The target is the flagellar protein FlgN from a Pseudomonadota bacterium: MGKSNADDAIRFANELHNLLELEFEALKLQKLSEIESIQEKKIPLLEYLNADSIKANVQETDGEADWESFKSIISECKSAHRRNEILVNRRIESIKNALNTLTGENRDDELEMYDKLGKLAQKKNSKGILEA

The starting binder is a nanobody, numbered sequentially rather than by an antibody scheme: QVQLQESGGGLVQAGGSLRLSCAASGRTAGNNAIGWFRQAPGKEREFVAAVSSIGLITYNADSVKGRFTISRDNAKNTVSLQMNSLKPEDTAVYYCAAGRILSGQPERYQYWGQGTQVTVSS

This is the structural model for those sequences.
């Protein structure tokens, strides 16, 4: 027999998990361009993972070892996503508080970060499997 | 079980290039991130570069940034490390390693190859 149908799903889920870990590091280090690049890379992964065919296989093959492994990896992705979301929201609040005292170039830099993180926080609906 | 085999090591003059290859086999080989590590005599194992399972993520250690390029061919289950502008300090045994989570920490990798010697003469 060749590769099981779940192998590609597991591969994509692992990739998403790794991307979410990279996102966490980029958020901690405030690397805005890297954060934006990560969002672009999530799009094809989420399109694949949110497909009806993936949902059907998960339901039809309940208890099958490879699909249980997939579900476990997705659970880890959900946890990593929630962790990153909390960090984004905390950074937004920290910037909002700092803007009261910042002027000039420093204020402009923080406003750019605030705007970009705010947009990131608003994209919840495109993340389906991570928030289901 | 994942099995890894490195190839492409050898002797090269400083400023030269080598291309290392890591062939992965086993049913779940394609599900793993692949990292390259190196160890020189008397030194601890050092992270070199890693690539994620699909290949959307690559990460290089600062010491090799701009000189080494990691790439992945999922159809062949191989990962390559192109090493340019080699220096004597790059002399080491190079190992490929596999694990689910891409990391610079060797303890995060479950499977290891036997290693291939790279020697850069001045």
């Amino acid at each position: 027999m060749g590769k099981s149908n779940a192998d590609d799903a597991i591969r994509f889920a692992n990739e998403l998990h790794n991307l979410l870990e990279l996102e966490f590091e980029a958020l901690k280090l405030q690397k805005l361009s890297e954060i934006e690049s990560i969002q672009e890379k999530k799009i094809p992964l989420l399109e694949y993972l949110n497909a009806d065919s993936i949902k059907a296989n998960v339901q039809e093959t309940d208890g099958e070892a490879d699909w249980e492994s997939f579900k476990s990896i997705i659970s880890e992705c959900k946890s990593a996503h929630r962790r990153n979301e909390i960090l984004v929201n905390r950074r937004i609040e920290s910037i909002k508080n700092a803007l009261n005292t910042l002027t000039g170039e420093n204020r402009d830099d923080e406003l750019e970060m605030y705007d970009k993180l705010g947009k990131l926080a608003q994209k919840k609906n495109s993340k389906g499997i991570l928030e289901a | 079980q994942v099995q890894l085999q490195e190839s492409g090591g050898g002797l090269v003059q400083a400023g030269g290039s080598l291309r290392l290859s890591c062939a992965a086999s086993g049913r779940t080989a394609g599900n793993n991130a692949i990292g390259w590590f190196r160890q020189a005599p008397g030194k601890e194992r050092e992270f070199v570069a890693a690539v994620s399972s699909i290949g959307l993520i690559t990460y290089n250690a600062d010491s090799v940034k701009g000189r080494f390029t990691i790439s992945r061919d999922n159809a062949k289950n191989t990962v390559s490390l192109q090493m340019n502008s080699l220096k004597p300090e790059d002399t080491a045994v190079y190992y490929c390693a596999a694990g689910r989570i891409l990391s610079g920490q060797p303890e995060r990798y479950q499977y290891w190859g036997q290693g291939t010697q790279v020697t850069v003469s001045s």

The site on FlgN is helical. The binder's CDR1 loop reaches target Asp7, Ile10, Arg11, Asn14 and Asp66. CDR2 surrounds target Glu15 with hydrogen bonds and rests against nearby Phe12, Leu19 and Leu45, while CDR3 meets target Asn14, His17, Asn18 and Glu76. All structures and binding effects here are computed predictions, not measurements.

What happens when the starting binder takes Ile54Arg + Leu56Trp + Arg100Leu + Ile101Asp? The set is predicted to be very harmful and is dropped. No reliable bound structure emerges, so only the old contacts offer clues. Binder Ile54 lies against target Arg11, which could repel an arginine, and leucine at binder position 100 cannot keep the salt bridge to target Glu76. Neither can be singled out as the cause.

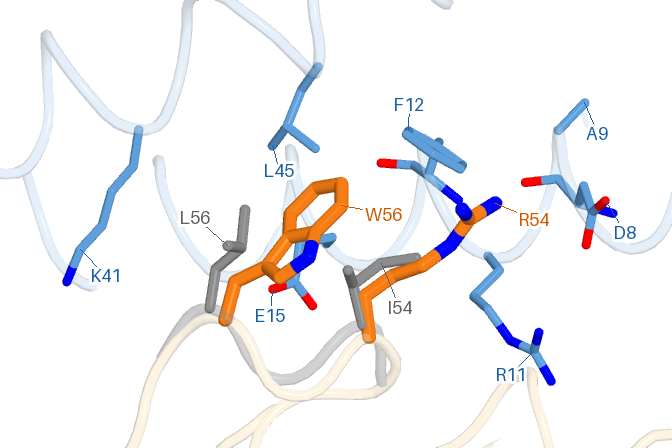
Leu56Trp + Ile54Arg are laid onto the earlier pose near target Arg11, Phe12, Glu15 and Leu45, with old side chains gray, new ones orange and target residues blue. Each close-up shows one of several predicted models, with close polar atoms joined by dashes; the text goes by what most predictions agree on, which may be fewer bonds.

How does Gly30Ala + Ile54Glu + Gly55Glu + Leu102Asn fare? It is predicted to diminish binding greatly, so the starting design stays. The backbone at binder positions 54 and 55 originally hydrogen-bonds to target Glu15. The variant cannot be placed with confidence, plausibly because it brings two negative charges toward that acidic residue.

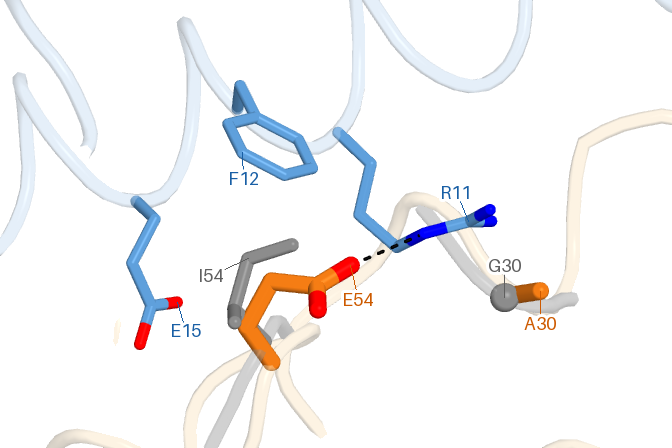
Ile54Glu + Gly30Ala are shown with target Arg11, Phe12 and Glu15.

What does Ala33Leu do in CDR1? This replacement is predicted to be helpful and joins the best design so far. Alanine has no steady contact with the target, whereas the longer leucine just grazes target Asn18. Meanwhile, binder Ser53 loses a hydrogen bond to target Glu15. Leucine may fill spare space or support the loops, but the contacts do not clearly explain the gain.

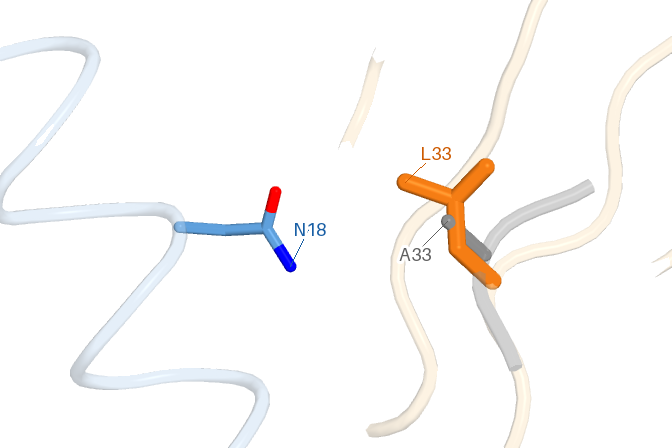
Ala33Leu is shown beside target Asn18.

Where does Leu56Phe + Ile57Asp + Ile101Leu + Leu102Ile take that design? The combination is predicted to diminish binding and is set aside. Binder Phe56 loses leucine's contacts with target Glu15, Lys41 and Leu45. Binder Asp57 trades packing against target Asn18, Leu19 and Leu22 for a salt bridge to Lys41, but also sits near the like charge of Glu15. Binder residues 53 and 54 lose their backbone bonds to that glutamate. The new CDR3 side chains and binder Tyr59 add packing, apparently too little to offset the disruption.

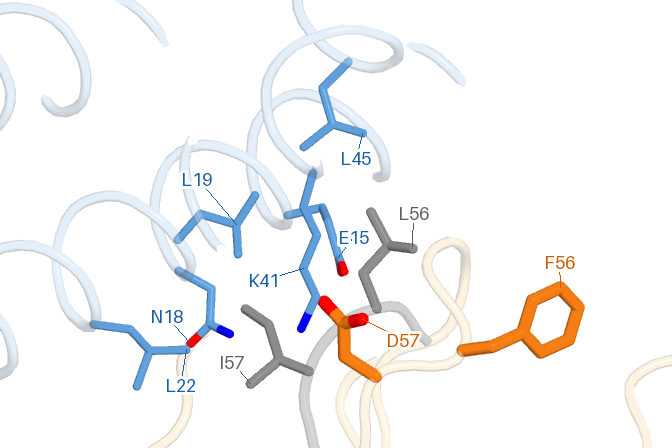
Ile57Asp + Leu56Phe appear among target Glu15, Asn18, Leu19, Leu22, Lys41 and Leu45.

What about Ile57Thr alone? It is predicted to be very harmful and is not kept. Binder Ile57 rests on target Asn18, Leu19 and Leu22, and with threonine there is no dependable model of the complex. Threonine is branched like isoleucine but shorter and polar, which suggests that the target's two leucines need a substantial hydrophobic partner.

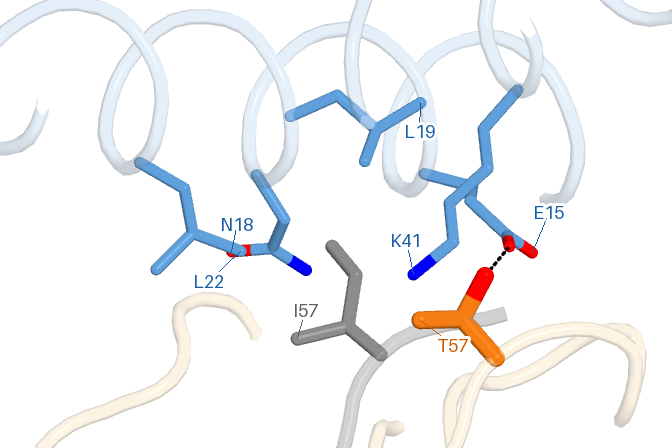
Ile57Thr is shown with target Glu15, Asn18, Leu19, Leu22 and Lys41.

And Ile54Asn, in the same loop? This too is predicted to diminish binding sharply, so isoleucine stays. It fits against target Arg11, Phe12 and Glu15, whereas the asparagine variant finds no convincing placement. A polar amide is probably a poor match for an aromatic ring flanked by the carbon stems of two charged side chains.

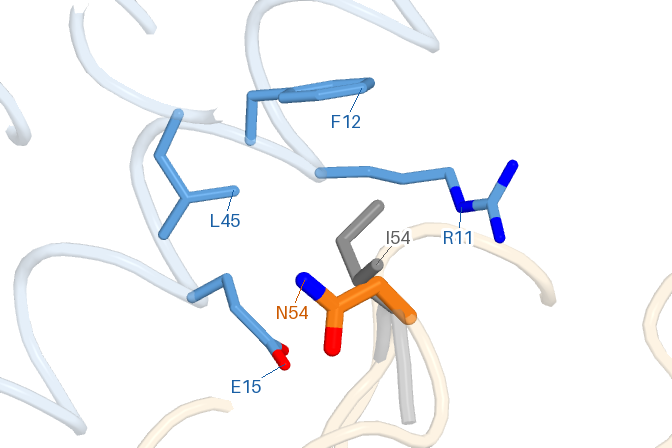
Ile54Asn is laid onto the earlier pose beside target Arg11, Phe12, Glu15 and Leu45.

What follows from Ser52Tyr + Ser53Glu + Arg100Tyr + Leu102Ser? Together they are predicted to be highly harmful and are discarded. Binder Ser52 and Ser53 originally hydrogen-bond to target Glu15, where tyrosine might crowd the site and glutamate might be repelled. Removing binder Arg100 also removes the charge that pairs with target Glu76. Without a trustworthy bound structure, these explanations remain possibilities.

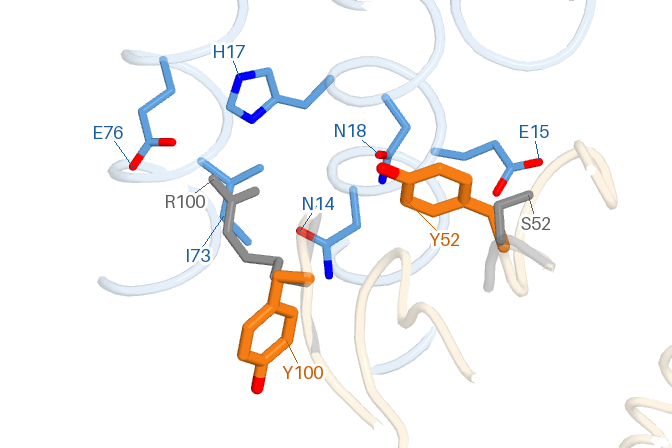
Arg100Tyr + Ser52Tyr are laid onto the earlier pose near target Asn14, Glu15, His17 and Glu76.

How does CDR3 respond to Arg100Trp? The replacement is predicted to be harmful, and arginine stays. Tryptophan keeps the backbone bond to target Asn18 and leans on Ile10 and Asn14, but gives up the hydrogen bonds to Asn14 and His17 and the salt bridge to Glu76. Binder Asn31 and Ile101 lose contacts too. Aromatic packing seems a poor exchange for a charged, polar group here.

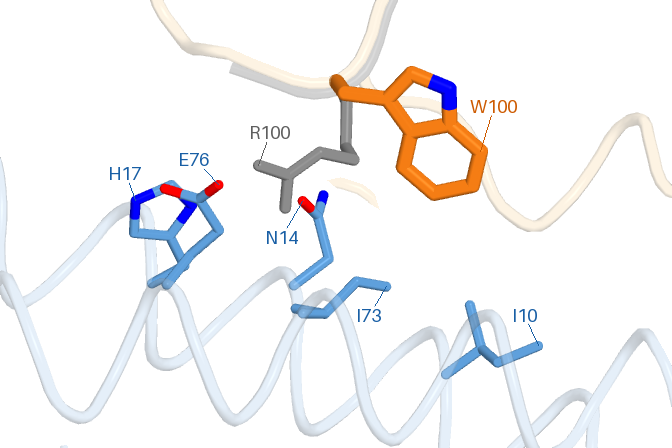
Arg100Trp is shown with target Ile10, Asn14, His17, Ile73 and Glu76.

What if the replacement is Arg100Gln? Glutamine is also predicted to diminish binding and is left behind. Of arginine's contacts, only the backbone bond to target Asn18 survives, although binder Ser53 gains packing against target Arg11. Since glutamine is shorter and neutral, polarity alone appears insufficient.

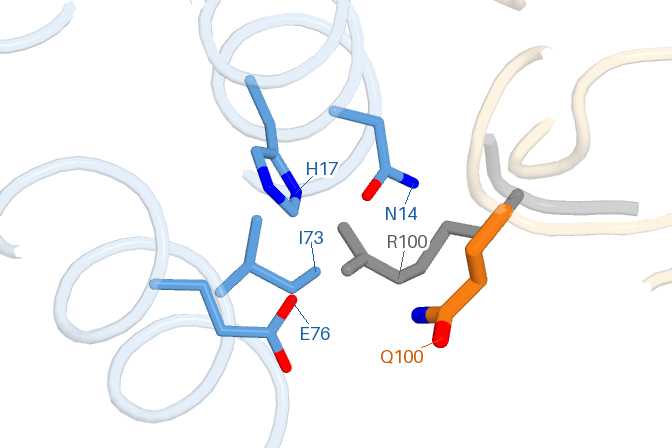
Arg100Gln appears with target Asn14, His17, Ile73 and Glu76.

Back in CDR1, what is the effect of Arg27Thr + Asn31Asp? The two are predicted to be harmful together, and neither is kept. Binder Thr27 loses arginine's salt bridge to target Asp66 and its contact with Lys3. Binder Asp31 gives up the packing against target Ile10 and the backbone bond to Asn14, and places a negative charge near Asp7. Making this loop more negative probably suits the acidic patch opposite it poorly.

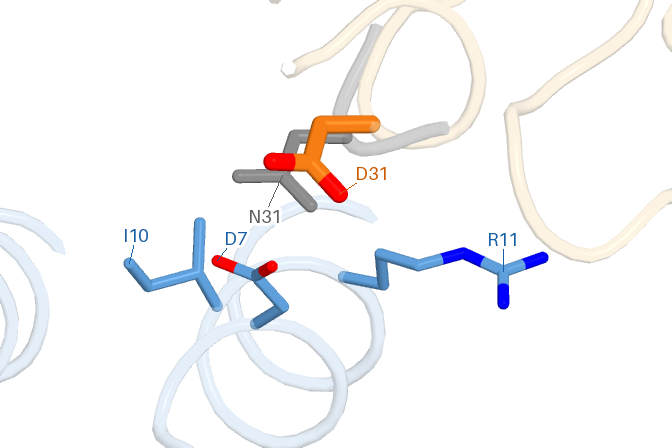
Asn31Asp is shown with target Asp7, Ile10 and Arg11.

What comes of Ile101Leu + Leu102Phe in CDR3? The pair is predicted to boost binding and is carried forward with Ala33Leu. Binder Leu101 keeps isoleucine's contact with target His17 and also reaches Asn18, while binder Phe102 preserves the backbone bond to that asparagine. Leucine's different branching may fit the helix better, but the trial does not separate the two replacements. Binder Gly30 and Asn31 lose their contacts, so the interface only partly explains the result.

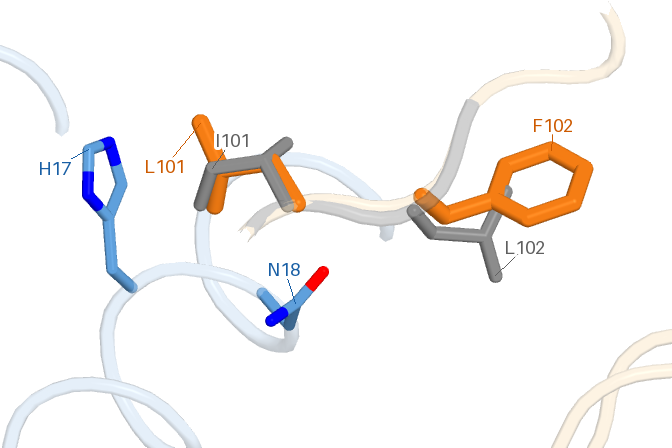
Ile101Leu + Leu102Phe appear beside target His17 and Asn18.

How does that design fare with Asn32Tyr + Ile54Ser? These replacements are predicted to diminish binding severely and are dropped. Beforehand, binder Asn32 touches target Asn14 and hydrogen-bonds to Glu15, and binder Ile54 covers target Arg11, Phe12 and Glu15. Afterward, the complex cannot be modelled reliably. A small, polar serine is a likely cause, given the result with Ile54Asn, though this trial alone cannot rule out the tyrosine.

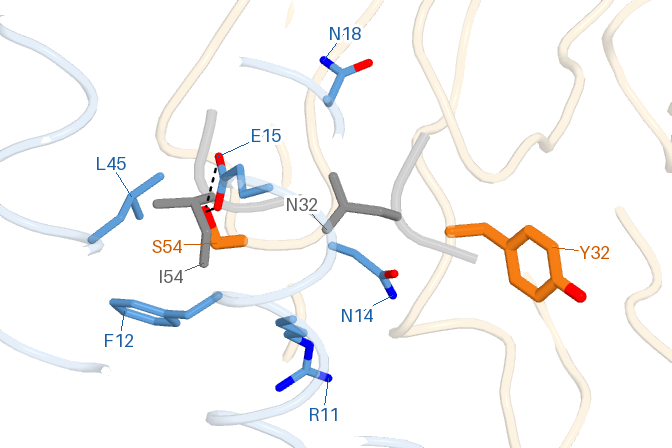
Ile54Ser + Asn32Tyr are shown among target Arg11, Phe12, Asn14, Glu15 and Asn18.

What does Pro106Ala do, farther along CDR3? It is predicted to be harmless but brings no clear gain, so the best design so far is unchanged. Neither residue makes steady contact with the target, and the loop apparently manages without proline's rigid ring.

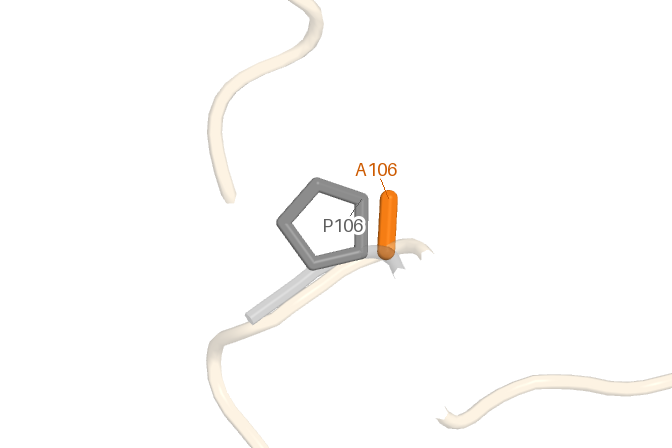
Pro106Ala is shown with no target residue close enough to draw.

And what of Arg100Lys? Lysine is predicted to leave binding about the same, and arginine is retained. The backbone bond to target Asn18 remains, but the contacts with Asn14, His17 and Glu76 disappear, as does the bond from binder Gly55 to target Glu15. Glutamine loses the same contacts at position 100 and does worse, so those contacts do not explain the difference. A long, positively charged side chain may matter more than any particular bond it forms.

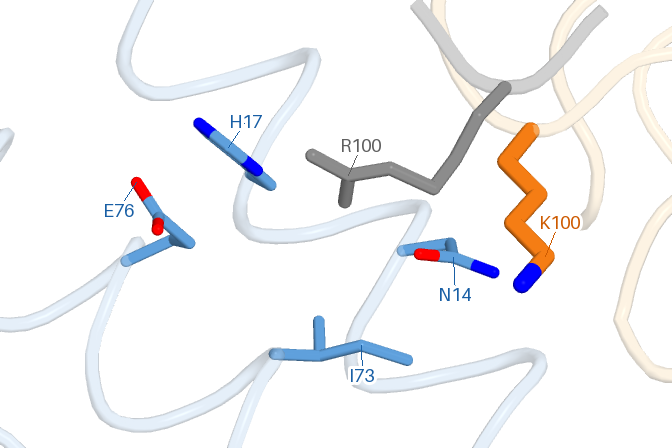
Arg100Lys appears with target Asn14, His17, Ile73 and Glu76.

Where does Asn32Tyr + Ser53Gly + Ile54Leu + Pro106Ala lead? The set is predicted to be helpful, and all four enter the best design so far. Binder Leu54 packs against target Arg11, Phe12 and Glu15 as isoleucine does, and binder positions 53 and 54 keep their backbone bonds to the glutamate, although Gly55 loses its own. Binder Tyr32 gives up asparagine's contacts with target Asn14 and Glu15, but binder Asn31 regains its hold on target Ile10 and Asn14, and binder Arg27 now leans on target Asp7. The loops may settle more favorably, though no single replacement can take the credit. Since tyrosine is tolerated here, the earlier result with Asn32Tyr + Ile54Ser points more strongly to the serine.

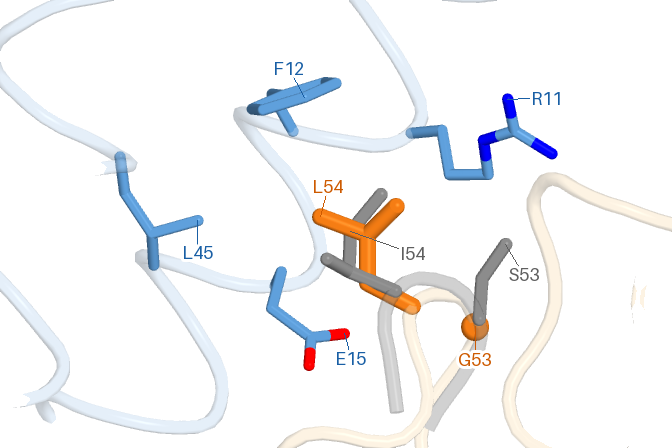
Ile54Leu + Ser53Gly are shown with target Arg11, Phe12, Glu15 and Leu45.

What happens with Asn31Ser + Leu56Ile + Ile57Pro + Tyr59Asn? The combination is predicted to be very harmful and is set aside. Before the change, binder Asn31 meets target Ile10 and Asn14, binder Leu56 and Ile57 span target Glu15, Asn18, Leu19, Lys41 and Leu45, and binder Tyr59 brushes target Asn18 and Leu22. The variant yields no credible bound structure. Proline restricts the backbone and could distort CDR2 beside its bonds to the target, but any of the four may contribute.

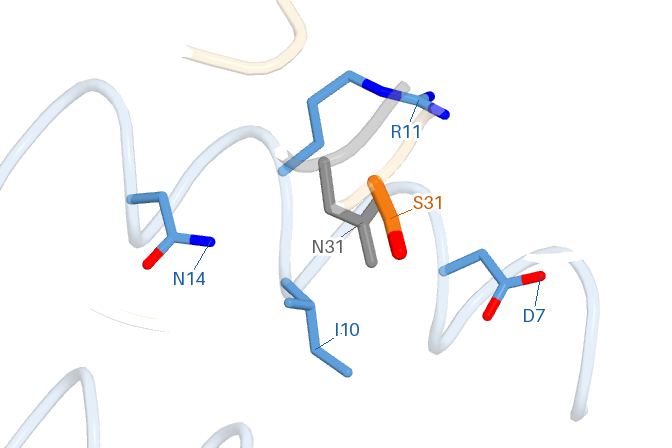
Asn31Ser appears with target Asp7, Ile10, Arg11 and Asn14.

The best design overall carries Asn32Tyr + Ala33Leu + Ser53Gly + Ile54Leu + Ile101Leu + Leu102Phe + Pro106Ala. It is predicted to bind far better than the start, with a confidently modelled interface, and its sequence is: QVQLQESGGGLVQAGGSLRLSCAASGRTAGNYLIGWFRQAPGKEREFVAAVSGLGLITYNADSVKGRFTISRDNAKNTVSLQMNSLKPEDTAVYYCAAGRLFSGQAERYQYWGQGTQVTVSS

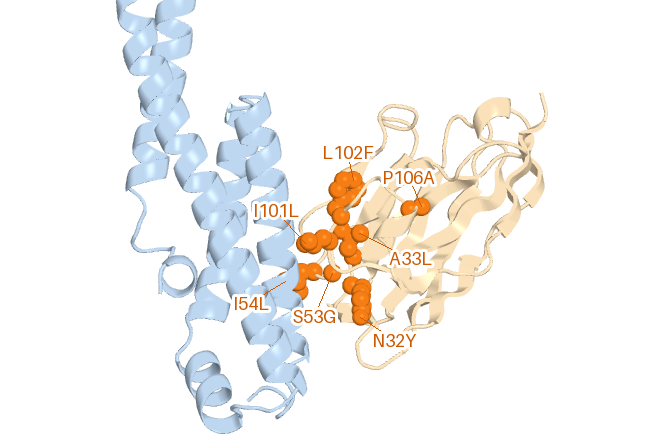
The final complex shows the target in pale blue and the binder in pale orange, with side chains that differ from the start as orange spheres.

So what does FlgN want from a binder? The predictions favor a CDR2 loop that hydrogen-bonds to target Glu15 through binder Ser52 and the backbone at positions 53, 54 and 56, with aliphatic side chains packed around it. That means leucine or isoleucine at binder position 54 against target Phe12, leucine at 56 against target Leu45, and isoleucine at 57 against target Leu19. In CDR3 they favor arginine or lysine at binder position 100, followed by the hydrophobic pair Leu101 and Phe102, with the backbone bonds to target Asn18 intact. In CDR1 they favor keeping binder Arg27 and a neutral Asn31 facing the patch around target Asp7 and Asp66. They weigh against polar side chains at binder positions 54 and 57, an uncharged residue at 100, and new negative charges near target Glu15 or Asp7.